Substitutions in a Minibinder Against an Lrp/AsnC Domain

The target was an Lrp/AsnC ligand binding domain-containing protein from Thiothrix sp.

Target sequence: MNCVFVQLRCKPGTTYAVADEIYERDIVSELYSTSGEFDLLLKIYIPHDEDIGKFLNERILDIPNIKRSLTTLTFKAF

Starting binder sequence: GEEMKIVGVLNVGNFLIVFEVPKGKEDEKPRFILGGNIETKPISKKTIERIMKLVEEEREKVKSVEDLSEEFKKELEEKILKILEEESQ

Predicted structure:
């Protein structure tokens, strides 16, 4: 499994609705509220044999009210 | 592994550091997870190694979640930014 983080910027007033939808899809290991440029941070485990972009497009990025996303690949855990 | 809880996040340049502890164990030394954004240009291996070394050293200053102060995060951010500025030289 690859550990990937996705940060989401949501349309104003919709962050709870986006978070609820993510929660119902049961696809993230953890969801964390952020401040600044993004509203949500998602921790996602993606199978090694899957394309990361395709996985995210099919499972996450079709959720209504996402204005922007930023995907981060992990280098190392200390 | 066991169930982890995110206890902090630091965005700096094209890097992300996520701070985690096992759920319910905020008195334990946090894990630091370093990542980089997919859409960025490649960063040199030397620069990545410098950042990894810095993060490892700075983690030794943190014994529990209480040590992840805003001041600590700001100082870590400044040190990483300095390394990134030297890369562009």
């Amino acid at each position: 499994m690859n550990c990937v983080f996705v940060q989401l910027r949501c349309k104003p007033g919709t962050t709870y609705a986006v978070a609820d939808e993510i929660y119902e899809r049961d696809i993230v290991s953890e969801l964390y509220s952020t401040s600044g440029e993004f509203d949500l941070l998602l921790k996602i485990y993606i199978p090694h044999d899957e394309d990361i972009g395709k996985f995210l497009n099919e499972r996450i990025l079709d959720i209504p009210n996402i204005k922007r996303s930023l995907t981060t690949l992990t280098f190392k855990a200390f | 592994g066991e169930e982890m809880k995110i206890v902090g996040v630091l965005n700096v340049g094209n890097f992300l550091i996520v701070f985690e502890v096992p759920k319910g164990k905020e008195d334990e030394k946090p894990r630091f997870i370093l990542g980089g954004n997919i859409e960025t240009k490649p960063i040199s291996k030397k620069t990545i190694e410098r950042i990894m070394k810095l993060v490892e050293e700075e983690r030794e200053k943190v014994k529990s979640v209480e040590d992840l102060s805003e001041e600590f995060k700001k100082e870590l951010e400044e040190k990483i930014l300095k390394i990134l500025e030297e890369e562009s030289q």

All structures and binding effects described here came from computation, not experiment.

The first candidate combined I6M, F32L and V55S, and was far inferior by the score to the starting design, which remained the baseline. Binder Ile6 had lain against target Glu30 and Tyr32, while binder Phe32 and Val55 had packed on target Phe78. No reliable pose was predicted for the candidate, perhaps because two nonpolar partners of Phe78 shrank at once.

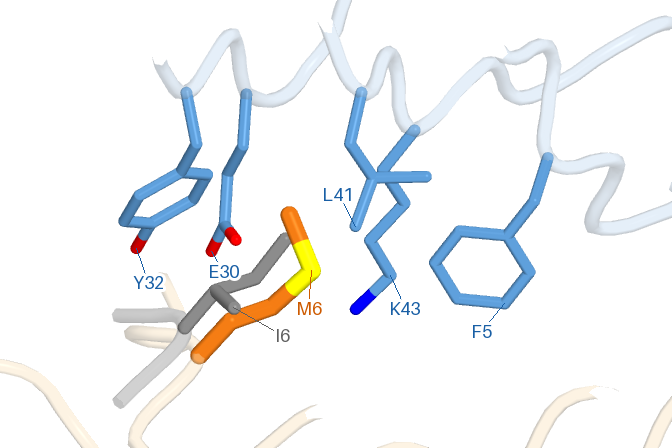
I6M near target Glu30 and Tyr32, with the old side chain gray, the new one orange and target residues blue. In every panel, a dashed line is a polar contact in that particular model; the text follows the consensus of the predictions, so the two can differ.

I6S with R59N scored as inferior to the baseline. Binder Ser6 still touched target Tyr32, but its backbone hydrogen bond moved there from Glu30. The shorter binder Asn59 lacked the bond that Arg59 had made to the backbone of target Phe78. Binder Asn37 also lost its bond to target Thr72, so the cost may have been spread out.

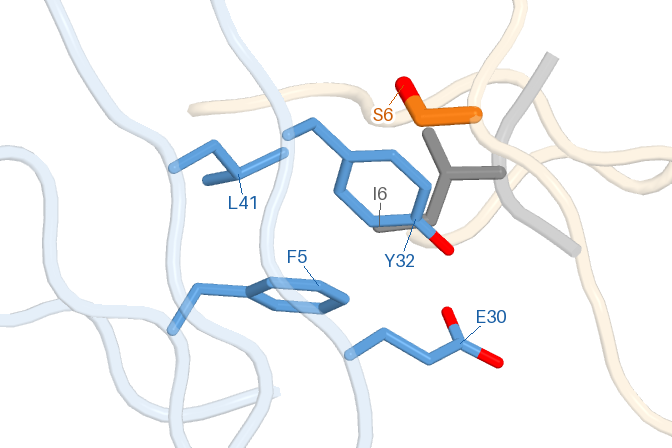
I6S beside target Glu30 and Tyr32.

The combination of L16Q, V18R and L34Q was far inferior and yielded no convincing complex. Binder Leu16 and Val18 had rested on target Phe5, and binder Leu34 on target Phe75. Polar side chains are costly to bury against aromatic rings, which probably contributed.

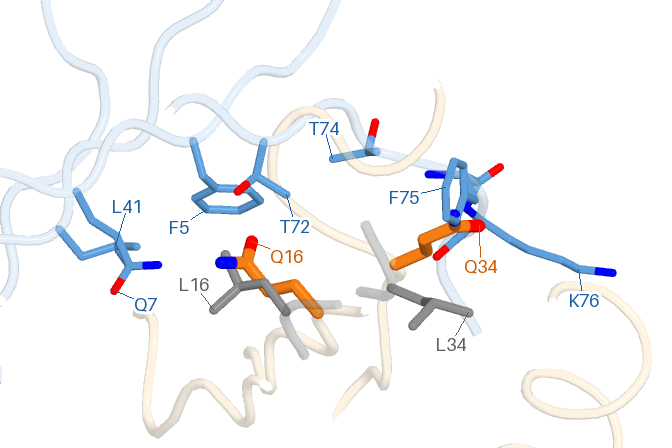
L16Q and L34Q overlaid on the earlier pose, near target Phe5 and Phe75.

F15H, R31D and G35L also produced a far inferior candidate, with no dependable pose. Binder Phe15 had contacted target Phe75, and binder Arg31 target Ala77. Binder Gly35 had only grazed target Thr72 through Phe75, but it sat within a strand bonded to the target's backbone, where a leucine might not fit.

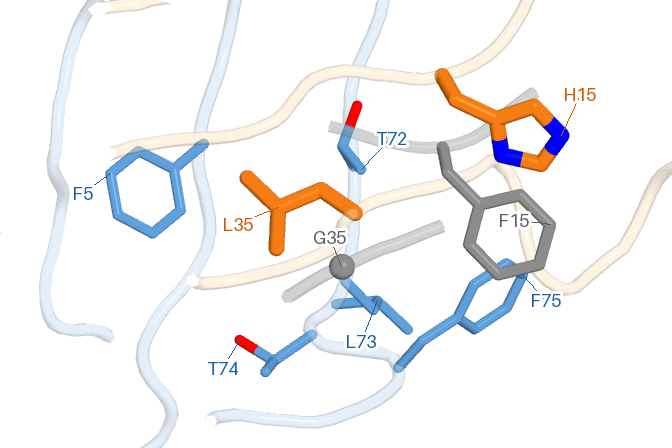
G35L and F15H alongside target Thr72 through Phe75.

With L16E, I33L and N37S, the score was far inferior and the binding mode uncertain. Binder Leu16 and Ile33 had shared target Phe5, and binder Asn37 had hydrogen-bonded to target Thr72. Placing a charge at position 16, against that ring, was a plausible liability.

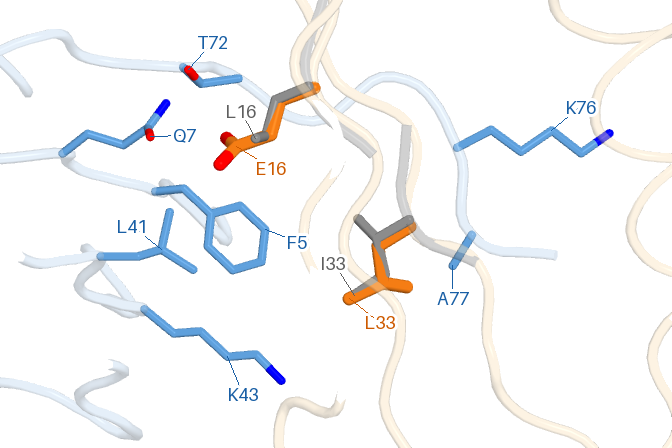
I33L and L16E superimposed on the earlier pose, near target Phe5 and Thr72.

A candidate carrying I6V, G8Y and G35R was far inferior, and could not be placed with confidence. Valine shortened the binder side chain lying on target Tyr32, while large residues replaced two glycines that had scarcely touched the target. Sparse contact need not mean spare room.

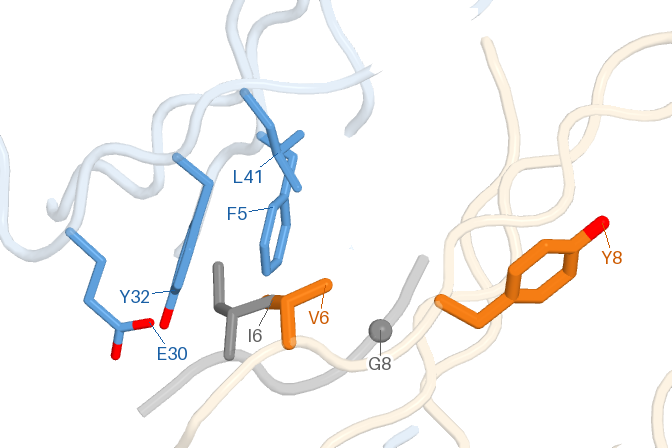
I6V and G8Y near target Glu30 and Tyr32.

I6V, V18I and G35V likewise proved far inferior, with no settled pose. The changes at binder positions 6 and 18, facing target Tyr32 and Phe5, each amounted to one carbon. The loss of Gly35 was therefore a suspect, although I6V had also appeared in the preceding candidate.

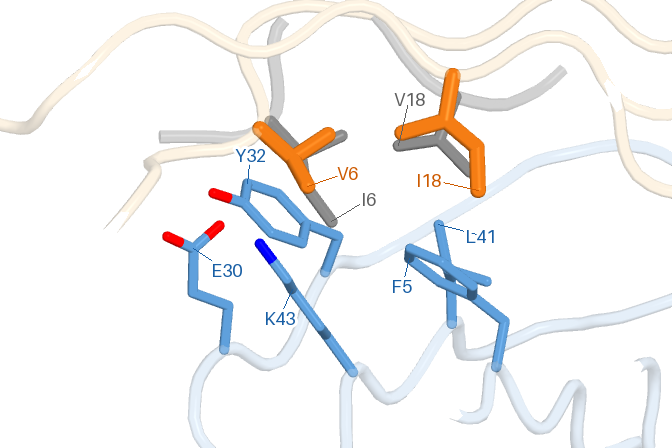
I6V and V18I near target Tyr32 and Phe5.

K5H, L34Y and V55L together were inferior by the score. Binder His5 gained packing on target Tyr32, binder Tyr34 kept the backbone bonds to target Phe75 and Lys76, and binder Leu55 still met target Phe78. Binder Ile6 lost touch with target Glu30, but the contacts offered no clear explanation.

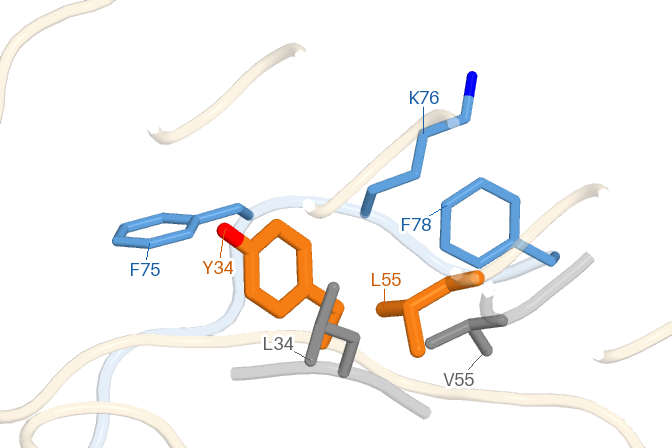
L34Y and V55L beside target Phe75, Lys76 and Phe78.

The candidate with F15L, F32H and G36Q was superior by the score and became the baseline. Binder Gln36 preserved the glycine's backbone bond to target Leu73 and added packing on Phe75, a ring also touched by binder Leu15 and now Ile48. This fuller cover may have outweighed the loss of binder Phe32's backbone bond and packing with target Phe78, which His32 hardly reached. No substitution could be credited alone.

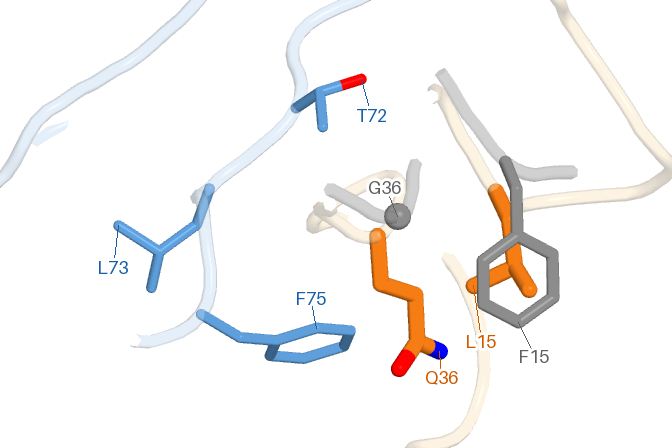
G36Q and F15L near target Leu73 and Phe75.

Adding L34M, Q36E and I38R gave a far inferior score. Binder Met34 and Glu36 maintained backbone pairing and contact with target Phe75. Binder Arg38, however, lost the backbone bond to target Thr71 and the packing on Thr71 and Leu73 that Ile38 had supplied in the loop after the strand. Loosening this end of the pairing was a likely cause, though the new charge at position 36 may have mattered too.

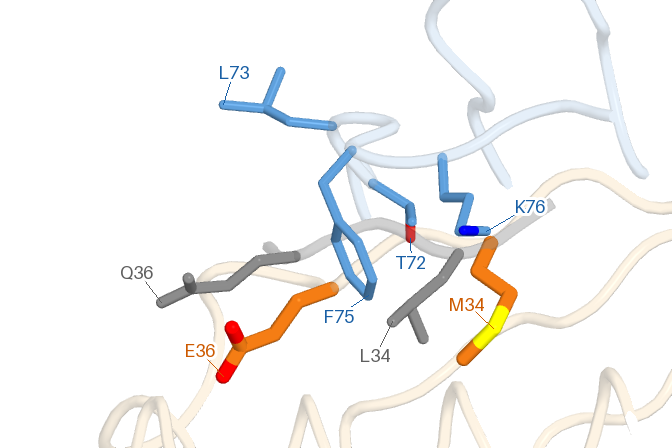
L34M and Q36E beside target Leu73, Phe75 and Lys76.

I6F, N11Q and G35I were far inferior as a set, leaving no credible pose. Binder Ile6 had fitted against target Tyr32 and Leu41, and binder Asn11 had hydrogen-bonded to target Gln7. All three replacements were larger, suggesting crowding.

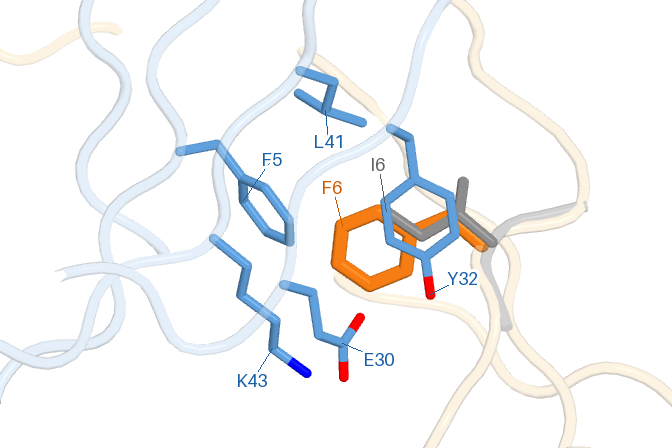
I6F laid onto the earlier pose, near target Tyr32 and Leu41.

The score for G35E, Q36G and I38R was far inferior, and the complex was poorly defined. These substitutions removed the binder side chains covering target Phe75 and Leu73 and put a charge at position 35. Every replacement of Gly35 had now accompanied an unreliable pose, though none was tested alone.

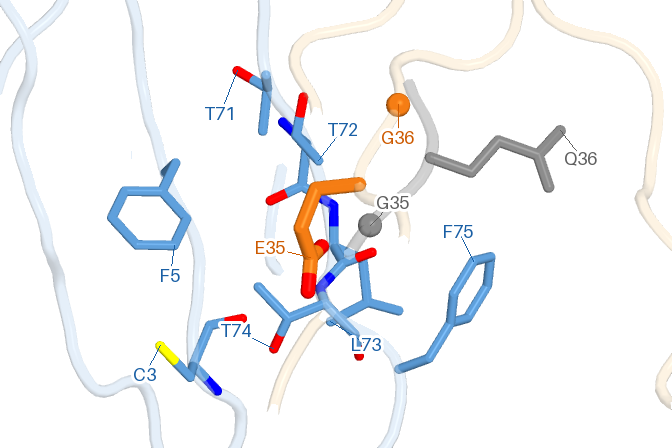
G35E and Q36G overlaid on the earlier pose, along target Thr71 through Phe75.

V18A, I33V and N37I made a far inferior candidate with no trustworthy pose. Binder Val18 and Ile33 had both packed on target Phe5, so trimming them could have left a cavity. The effect of replacing binder Asn37, which had touched target Leu70, could not be separated.

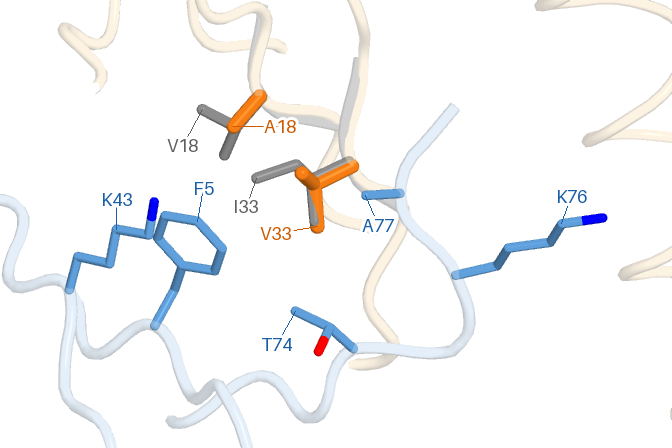
I33V and V18A near target Phe5 and Thr74.

V9H with E77K was superior by the score, and both were carried forward. Binder Val9 had by then only brushed target Leu41, whereas the longer His9 packed on both Leu41 and Thr34. Binder position 77, in the second helix, had no lasting target contact before or after. The histidine's reach was thus the likelier explanation, although a charge effect remained possible.

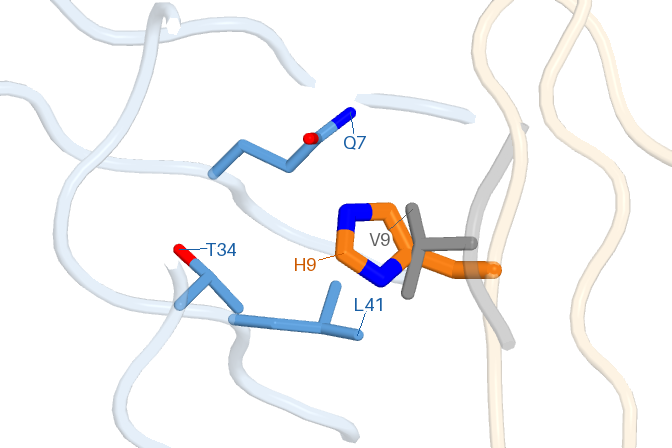
V9H beside target Thr34 and Leu41.

N14P, M52G and E56K scored as superior, giving a new baseline. None of these binder positions made substantial target contact before or after. Elsewhere, binder His32 gained a hydrogen bond to the backbone of target Phe78, and binder Glu49 packed on that residue. Removing the methionine from the first helix may have let Phe78 settle differently, an indirect effect at most.

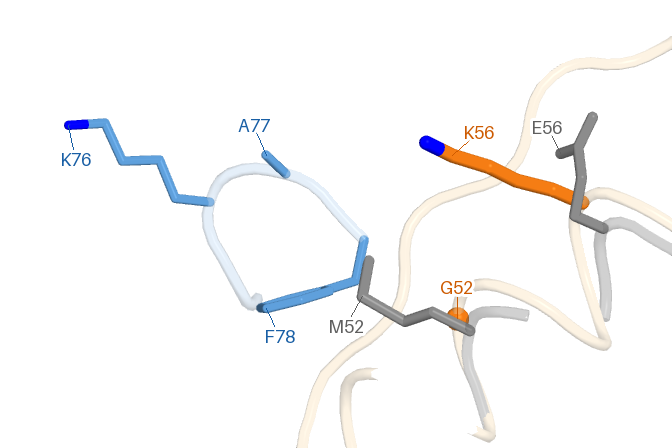
M52G and E56K near target Lys76, Ala77 and Phe78.

E20M, Q36I and K56R were far inferior, with the pose left in doubt. Binder Glu20 had formed a salt bridge with target Lys43, despite lying near the like-charged Glu30, and methionine could not replace that pairing. Isoleucine also put a branched side chain where binder Gln36 had met target Phe75. Binder Lys56 had held no steady contact.

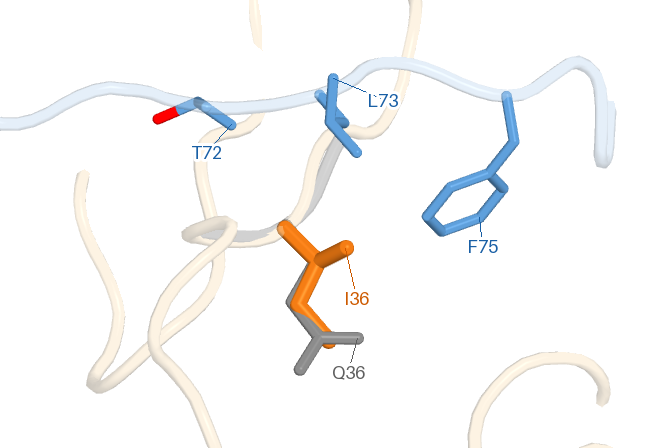
Q36I near target Leu73 and Phe75.

H9T with Q36Y was far inferior by the score and gave no secure pose. Threonine probably lacked binder His9's reach toward target Thr34 and Leu41, and a rigid tyrosine may have fitted against target Phe75 less easily than the flexible glutamine.

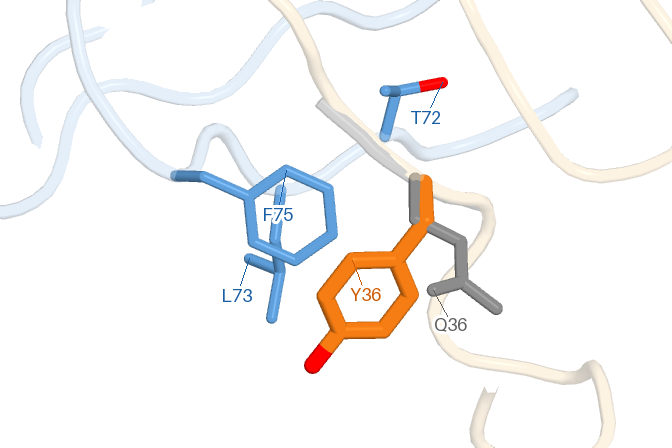
Q36Y near target Thr72, Leu73 and Phe75.

The best design overall carried V9H, N14P, F15L, F32H, G36Q, M52G, E56K and E77K. It was far superior to the starting design by the score, and its interface was predicted with confidence.

Final binder sequence: GEEMKIVGHLNVGPLLIVFEVPKGKEDEKPRHILGQNIETKPISKKTIERIGKLVKEEREKVKSVEDLSEEFKKELKEKILKILEEESQ

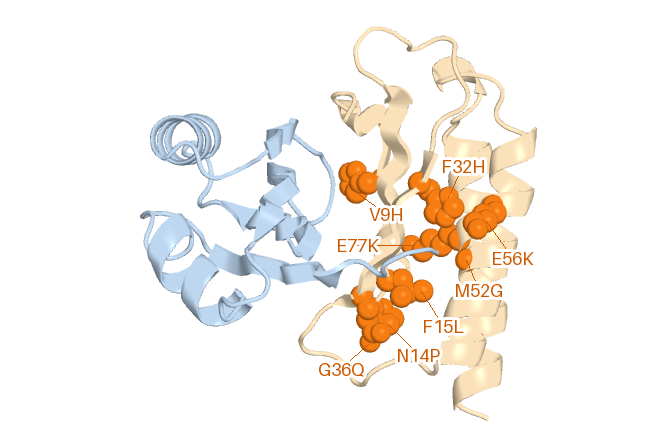
The final complex, with the target pale blue, the binder pale orange and side chains that differ from the start as orange spheres.

For this target, the predictions favored a binder strand paired with the target's backbone, with binder Leu34, Gln36 and Ile38 bonding to Phe75, Leu73 and Thr71 and covering the nonpolar surface there. They favored aliphatic side chains at binder positions 16, 18 and 33 around target Phe5, isoleucine at 6 against target Tyr32 and Leu41, and histidine at 9 reaching target Thr34. Binder His32, Ile48 and Glu49 held target Phe78, while binder Asn11 and Glu20 supplied polar partners for target Gln7 and Lys43.

The predictions disfavored replacing binder Gly35, placing charged or smaller side chains against target Phe5, putting arginine at binder position 38, and exchanging binder Gln36 for an acidic, branched or aromatic residue. Because substitutions were always tested in groups, these preferences remained inferences.